Target, an Alba-like domain-containing DNA/RNA-binding protein from Debaryomyces (possibly one domain of it): MSAHVIETNEDISKDIFEEEKNLFEVESNALYQKVIGSKGLQTIPSKNLTIINKNDSIKTKVTQITNLLRSQTEPLLIAGKSNAISKMLTISELLKSTIRNDHPTVRLKQYNKLTKQSSLHNPNYKQTNKTVKQRNNVDNFMNDAGIHGHKIYQLPILYILFVPKEDSSLELSGWSHQDN

Starting binder, a 125-residue nanobody: QVQLVETGGGLVQAGGSLRLSCAASGRTLSRYLIAWFRQAPGTEREFVALITSLGTEIYADSVKGRFVISRDNDKNMAYLQMNSLKSEDTAIYYCGAGRYIGGRDPFLPSPYDYWGQGTQVTVSS

Folding the sequences together gives this model.
């Protein structure tokens, strides 16, 4: 016999977080596929998309991305959401500096795309399960009763596309070129 | 639960146009990946187009430049505008919706949890 079938606020919050993470990953893959779409639908190698999280090691990411950009001609997409964007920008500038100093024959092009994702997760709270449950409970469950709409946050998403070899077949409509 | 109903199919001459609609009930589609697939007799469902919850559109090579996918979250609808139709486009067209892809390939049917019953498109030469 099941002891409990009703989801707690903690379980609902975790499910929302995982759903929004999945939507961000799906979007990131779709954008890369669209950029290379002139070459047909293809299995996209996981190495060509890097999502930066706020807790990632800057040194590790700079090393990994620099090695890929030096060794291949395919574009690399770097993606960051909300509080990960500042670290993503640091990684981006450091890898470009490393390439200019150590691999000057690599003529790296950069394209940027800024967008946003609607989220039920408040980006300003440092989330613990109990704290988020208490604060979000009023908004989430009262909104389910139809009193107010869900509180919705607009989280920024930054995409940086690094192109180590110029390729006129890439579909870059909607991207902003950045001179380096 | 989400229920999907496709409409807008029919018989059309080659070079003509049709607009397919996918109406959802039960829950809003706003957080769903929406895709159109098609199936000709004796084949498996073939990817046609998808639109992400953030509005990014991907097309199969065979329809790129001729078909346009769109969504209207206020009306809880998705659409497939089909232009310059060819006999090869003859198929049953299905609308699919998925919320959790889980690393699965969105160009295959398996990530889509909800499907309509399909609408027949027939292109005569």
């Amino acid at each position: 016999m099941s002891a409990h079938v009703i989801e707690t606020n903690e379980d609902i919050s975790k499910d929302i977080f995982e759903e929004e993470k999945n939507l961000f990953e799906v979007e990131s893959n779709a954008l890369y596929q669209k950029v290379i779409g002139s070459k047909g639908l293809q299995t996209i190698p996981s190495k060509n998309l890097t999502i930066i999280n706020k807790n990632d090691s800057i040194k590790t990411k700079v090393t990994q991305i620099t090695n890929l950009l030096r060794s291949q001609t395919e574009p690399l997409l770097i993606a960051g959401k909300s509080n990960a964007i500042s670290k993503m920008l640091t990684i981006s500038e450091l890898l470009k500096s490393t390439i200019r100093n150590d691999h000057p024959t690599v003529r790296l092009k950069q394209y940027n795309k800024l967008t946003k994702q609607s989220s039920l997760h408040n980006p300003n709270y440092k989330q613990t399960n109990k704290t988020v449950k208490q604060r979000n409970n009023v908004d989430n469950f009262m909104n389910d009763a139809g009193i107010h709409g869900h509180k919705i946050y607009q989280l920024p998403i930054l995409y940086i596309l690094f192109v180590p070899k110029e390729d006129s077949s890439l579909e870059l409509s909607g991207w902003s070129h950045q001179d380096n | 639960q989400v229920q999907l109903v496709e409409t807008g199919g029919g018989l059309v001459q080659a070079g003509g146009s049709l607009r397919l609609s996918c109406a959802a009930s039960g829950r809003t589609l706003s957080r769903y990946l929406i895709a159109w697939f098609r199936q000709a007799p004796g084949t498996e469902r073939e990817f046609v187009a998808l639109i992400t919850s953030l509005g990014t559109e991907i097309y199969a090579d065979s329809v790129k430049g001729r078909f346009v996918i769109s969504r209207d979250n206020d009306k809880n609808m998705a659409y497939l505008q089909m232009n310059s139709l060819k006999s090869e486009d003859t198929a049953i067209y299905y609308c699919g919706a998925g919320r959790y892809i889980g690393g699965r390939d969105p160009f295959l049917p398996s990530p889509y949890d909800y499907w309509g019953q399909g609408t027949q498109v027939t292109v005569s030469s």

The site is a helical stretch of the target, from acidic Glu19 and Glu20 past Val26, Glu27 and Ala30, followed by a loop carrying Leu41. The nanobody meets it with all three CDR loops and some framework residues. Numbering is sequential along each chain, not by an antibody scheme.

All structures and binding outcomes here come from computation, and none is measured. Each variant carries substitutions in the binder and is compared with the parent sequence, the best design up to that point.

## Variant 1

Q: What does Y100P do in CDR3?

A: The modelled interaction gets stronger, and this becomes the parent sequence. Tyr100 only grazes the target's Asn22, whereas Pro100 rests against Asn22, Leu23 and Val26. A compact, nonpolar ring probably suits this helix face and may stiffen the loop. The gain comes despite binder Leu33 leaving target Val26 and binder Asp61 leaving target Gly40.

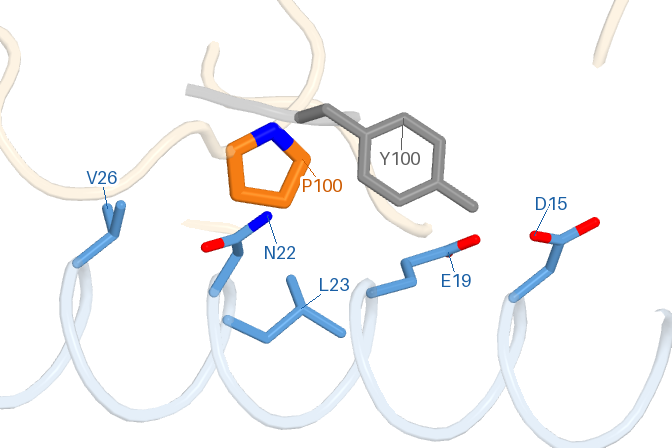
Y100P near target Asn22, Leu23 and Val26, with the old side chain gray, the new one orange and target residues blue. Dashes in these pictures mark polar contacts in a single prediction; only those that persist from model to model count as bonds in the text.

## Variant 2

Q: How do I58F in CDR2 and R104L in CDR3 fare together?

A: The variant is far inferior by the score and is dropped. Phe58 keeps target Ala30 but trades Gln33 for Lys34, while position 104 stays peripheral. The pose shifts, and despite some new contacts, binder Phe47 loses target Leu41 and binder Pro106 loses Ile44. The ring may be too bulky, though R104L could also contribute.

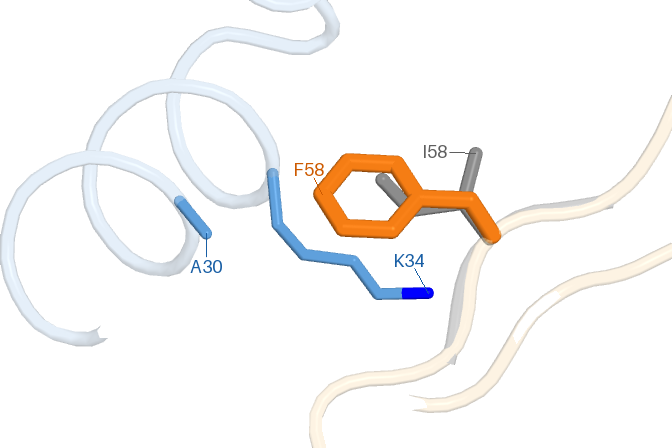
I58F beside target Ala30 and Lys34, with the old binder laid onto the new pose.

## Variant 3

Q: What follows from I101R in CDR3?

A: The modelled interaction is essentially unchanged, so the parent sequence stays. Isoleucine and arginine both merely brush the target's Asn22 and Val26, which may be why such different chemistry matters so little.

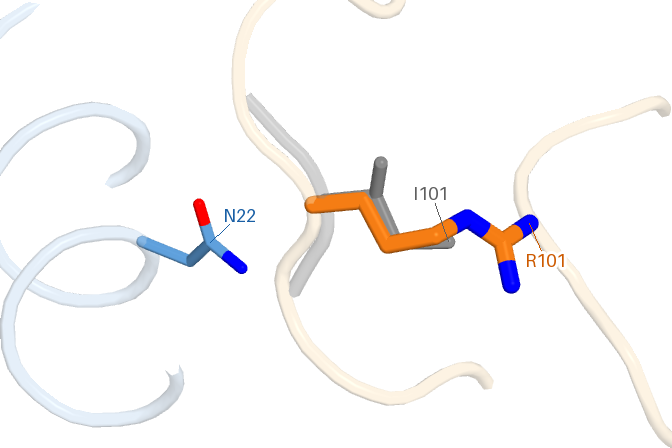
I101R near target Asn22.

## Variant 4

Q: What happens with P100E and G103R, both in CDR3?

A: The variant is much less likely to bind, by the model, and is set aside. Glu100 gives up proline's packing on target Leu23 and Val26 and hardly reaches Asn22, while Arg103 just skims Thr43. The pose moves, and binder Pro106 and Phe107 lose target Ile44. A carboxylate plausibly suits the nonpolar patch poorly, but replacing flexible Gly103 may hurt too.

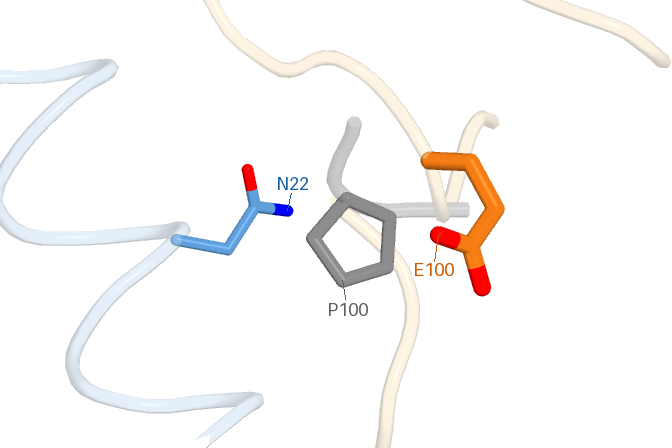
P100E near target Asn22, with the old binder laid onto the new pose.

## Variant 5

Q: What is the effect of R31D in CDR1?

A: The modelled interaction gets much weaker, and the parent sequence stands. Arg31 lies against target Leu23 in the parent, and in the starting design it forms salt bridges with Glu19 and Glu20. With Asp31, no reliable binding arrangement emerges. A short, negative side chain probably loses the packing and repels those glutamates.

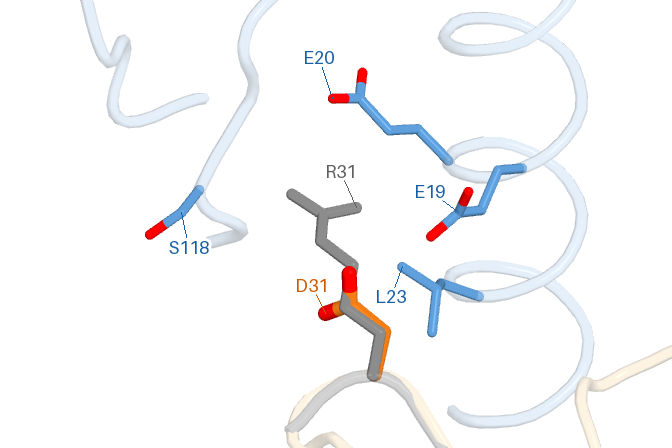
R31D near target Glu19, Glu20 and Leu23, with the variant laid onto the earlier pose.

## Variant 6

Q: How does D105Q in CDR3 compare?

A: It is inferior by the score and is not kept. Asp105 grazes target Ile44, Gln105 grazes Thr43, and binder Phe107 loses its contact with target Gln33. These small changes do not clearly explain the decline, though the aspartate may help shape the loop.

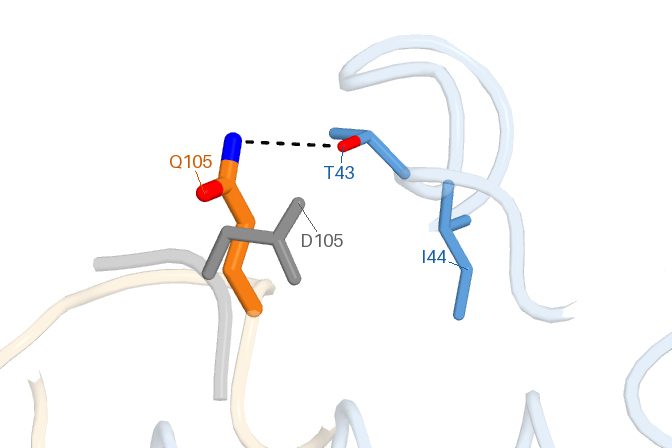
D105Q near target Thr43 and Ile44.

## Variant 7

Q: What comes of pairing L54F in CDR2 with I101A in CDR3?

A: The variant is more likely to bind, by the model, and becomes the parent sequence. Leu54 lies against target Glu27 alone, while Phe54 also reaches Leu23, Phe24 and the strand residues Gln117 and Ile157. Ala101 makes no lasting contact, and binder Thr56 loses target Lys34. An aromatic ring covering this largely nonpolar patch is the likelier cause, although neither substitution is tested alone.

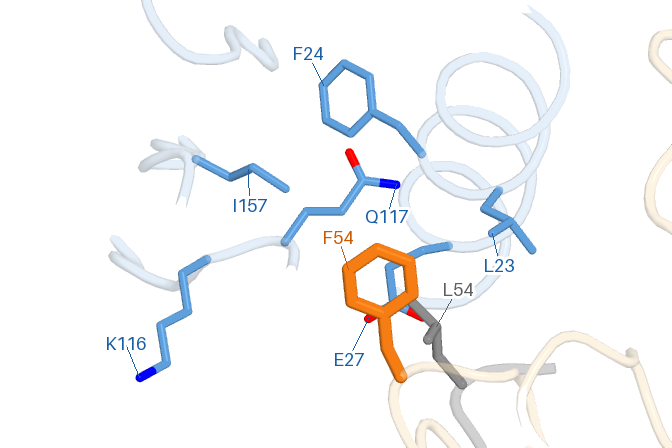
L54F among target Leu23, Phe24, Glu27, Gln117 and Ile157.

## Variant 8

Q: What do F54Y and E57I do in CDR2?

A: The modelled interaction gets far weaker, and both are discarded. The parent has Phe54 settled between the target's helix and strands, and Glu57 just brushing target Lys34, but the variant has no dependable pose. Tyrosine's hydroxyl may be hard to accommodate, or the charge at 57 may matter. The pair cannot distinguish these explanations.

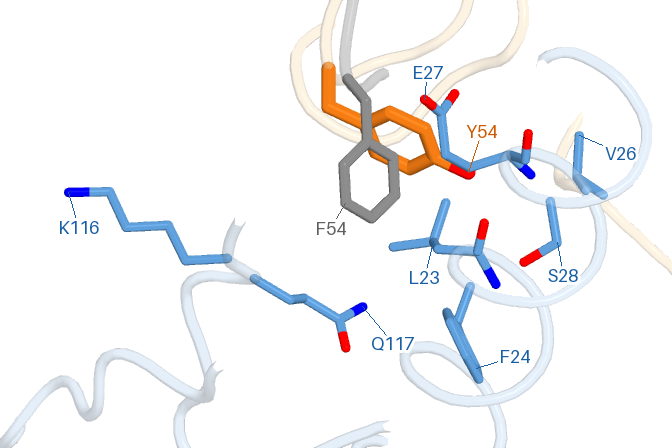
F54Y near target Leu23, Phe24, Glu27 and Gln117, with the variant laid onto the earlier pose.

## Variant 9

Q: How does I58R in CDR2 fare?

A: By the model, it is less likely to bind, so Ile58 remains. Isoleucine sits against target Ala30, Gln33 and Lys34. Arginine instead forms a salt bridge with Glu27 and a hydrogen bond to Gln117, in a different pose. These polar bonds apparently do not make up for abandoning the original fit.

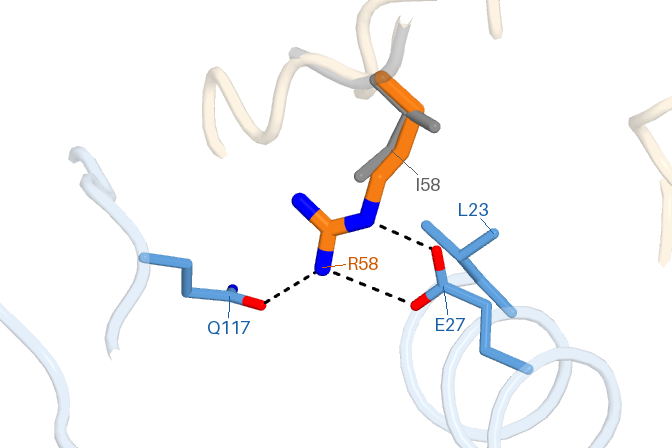
I58R near target Leu23, Glu27 and Gln117, with the old binder laid onto the new pose.

## Variant 10

Q: What results from I58L in CDR2 with A101R in CDR3?

A: The variant is superior by the score and takes over as the parent sequence. Leu58 meets the same target residues as isoleucine: Ala30, Gln33 and Lys34. Arg101 lightly touches target Asn22 and Val26, which alanine does not steadily reach. Leucine's shape may fit better, or arginine may complement the acidic helix, but the contacts do not settle which matters.

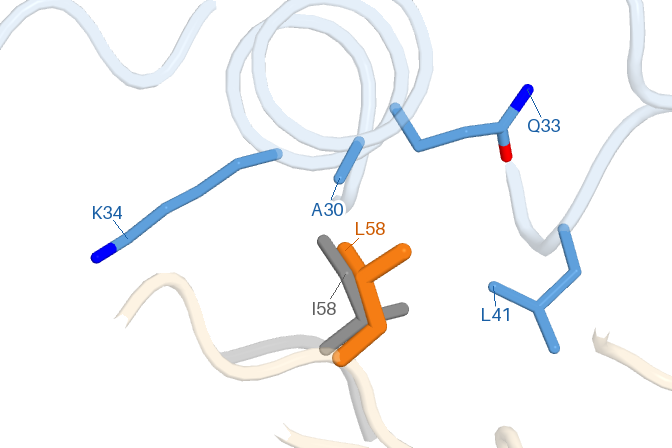
I58L beside target Ala30, Gln33, Lys34 and Leu41.

## Variant 11

Q: What does T28L do in CDR1?

A: The variant is about level by the score and is not adopted. Neither threonine nor leucine holds a steady contact with the target, so the added nonpolar surface seems to go unused.

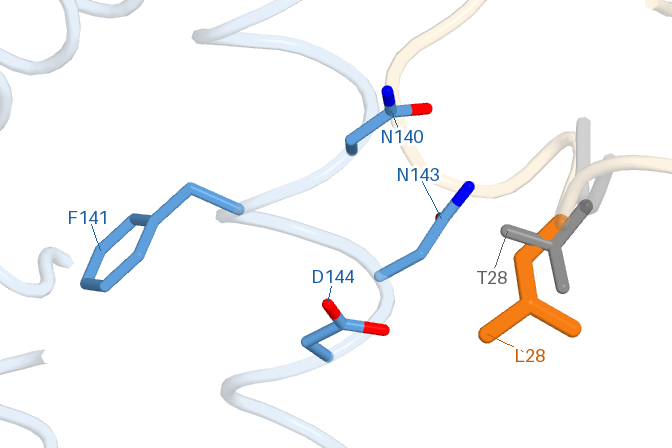
T28L with target Asn140, Phe141, Asn143 and Asp144.

## Variant 12

Q: What happens when P100Y and D105S are combined in CDR3?

A: The modelled interaction weakens sharply, and the parent sequence is retained. Pro100 packs against target Asn22, Leu23 and Val26 and hydrogen-bonds to Asn22 through its backbone, while Asp105 grazes Ile44. The variant finds no convincing pose. The starting design does dock with Tyr100, so losing proline and aspartate together may be what unsettles the loop.

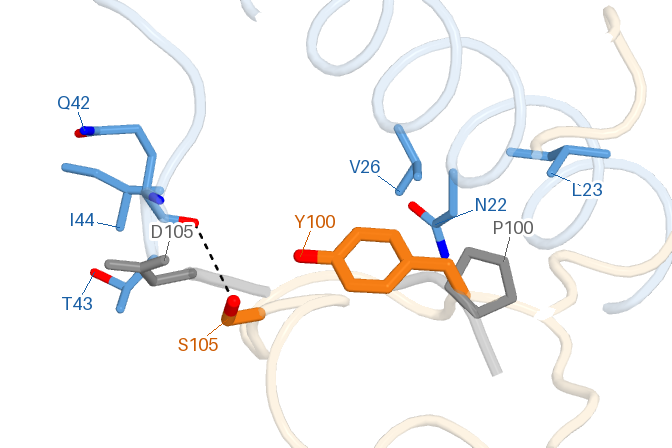
P100Y and D105S with target Asn22, Leu23, Val26, Thr43 and Ile44.

## Variant 13

Q: What is the effect of R27N in CDR1?

A: The variant is about as likely to bind, by the model, and is not carried forward. Binder Arg27 has no lasting target contact, whereas Asn27 touches target Asp139 and hydrogen-bonds to Asn143. These contacts lie outside the main site and appear to add little.

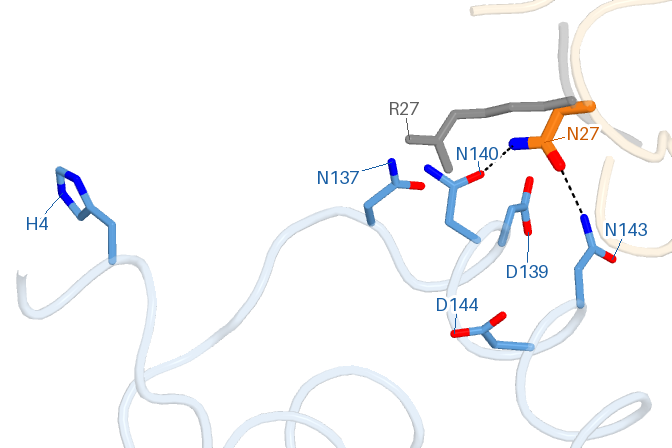
R27N near target Asp139 and Asn143.

## Variant 14

Q: How do G102H and P106T fare in CDR3?

A: The modelled interaction holds steady, and the parent sequence stays. Gly102 only skims target Asn22 and Glu25, while His102 hydrogen-bonds to Glu25, and binder Thr56 gains target Leu31. However, Thr106 loses proline's packing on target Ile44, and binder Phe107 leaves Ile44 too. Gains and losses may cancel.

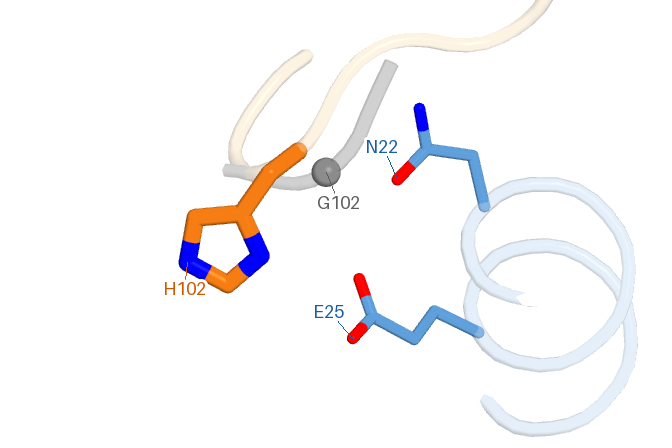
G102H near target Asn22 and Glu25.

## Variant 15

Q: What follows from T56Y in CDR2 with R99P in CDR3?

A: By the score, the variant is greatly inferior, and it is dropped. In the parent, Thr56 hydrogen-bonds to target Glu27 and rests on Ala30, and Arg99 forms a salt bridge with target Glu19. The variant yields no trustworthy pose. Tyrosine may crowd the helix, and proline cannot pair with a glutamate, so either could be responsible.

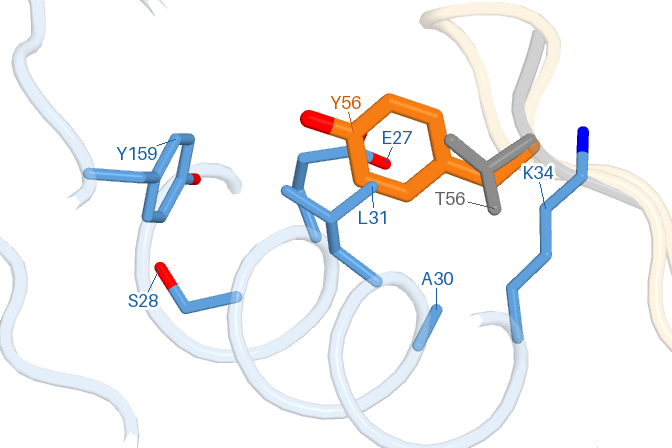
T56Y near target Glu27, Ala30, Leu31 and Lys34, with the variant laid onto the earlier pose.

## Variant 16

Q: What do S30T in CDR1 and F107L in CDR3 change?

A: The predicted likelihood of binding is much the same, and neither is kept. Binder position 30 has no steady contact either way. Leu107 keeps phenylalanine's contacts with target Leu41 and Ile44 but loses Gln33. Binder Leu33 regains target Val26, and binder Asp61 touches Gly40 and hydrogen-bonds to the Leu41 backbone. A smaller nonpolar side chain seems adequate here.

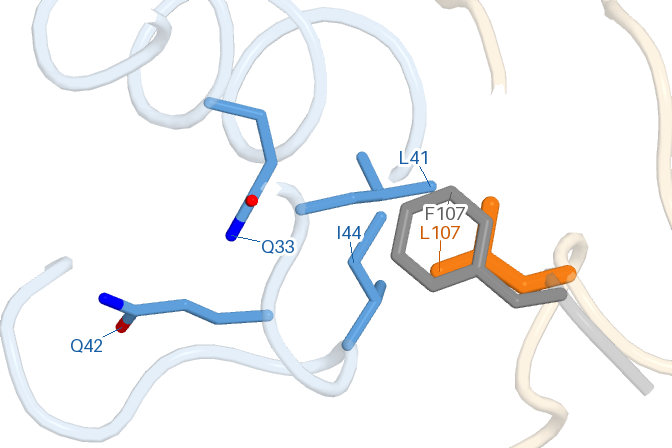
F107L near target Gln33, Leu41 and Ile44.

## Variant 17

Q: What comes of G102R and D105E in CDR3?

A: The variant is comparable by the score, so the parent sequence remains. Unlike glycine, Arg102 forms salt bridges with target Glu18 and Glu25 and a hydrogen bond to Asn22, though it sits near positive Lys21. Glu105 hydrogen-bonds to target Thr43, where aspartate only grazes Ile44. Binder Phe107 gains target Gln42, but it and Pro106 lose Ile44. Repulsion and lost packing may offset the new bonds.

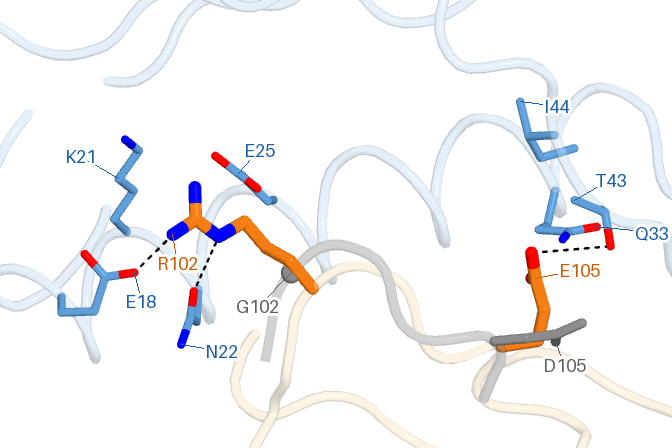
G102R and D105E near target Glu18, Lys21, Asn22, Glu25, Thr43 and Ile44.

## The best design

Variant 10 is the best overall, with a confidently predicted interface, and is far superior to the start by the score. It differs from the start by L54F, I58L, Y100P and I101R.

Final sequence: QVQLVETGGGLVQAGGSLRLSCAASGRTLSRYLIAWFRQAPGTEREFVALITSFGTELYADSVKGRFVISRDNDKNMAYLQMNSLKSEDTAIYYCGAGRPRGGRDPFLPSPYDYWGQGTQVTVSS

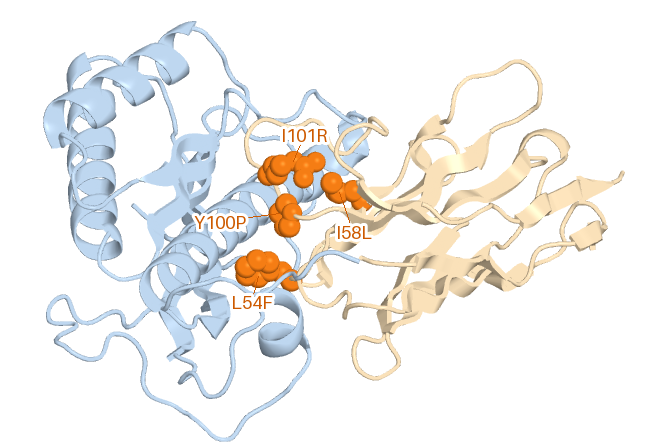
The final complex, with the target pale blue, the binder pale orange and side chains that differ from the start as orange spheres.

## What this target wants

The predictions favor well-fitted nonpolar side chains along the target's helix. In the binder, that means proline at 100 against Asn22, Leu23 and Val26, phenylalanine at 54 reaching from Leu23 toward Ile157, and a branched aliphatic residue at 58 over Ala30. Binder Phe47, Pro106 and Phe107 cover the target's Leu41 and Ile44, with leucine apparently tolerated at 107.

The favored design also answers the target's acidic residues. Binder Arg31 and Arg99 pair with Glu19, Thr52 and Thr56 hydrogen-bond to Glu27, and Lys64 reaches Glu171 and the Gly37 backbone. Extra polar contacts from binder positions 27 and 102 bring no net predicted gain.

The predictions argue against aspartate at binder position 31, arginine at 58 and glutamine at 105. They also cast doubt on tyrosine at 54 or 56, phenylalanine at 58, proline at 99 and glutamate at 100, although each of these appears only alongside another substitution.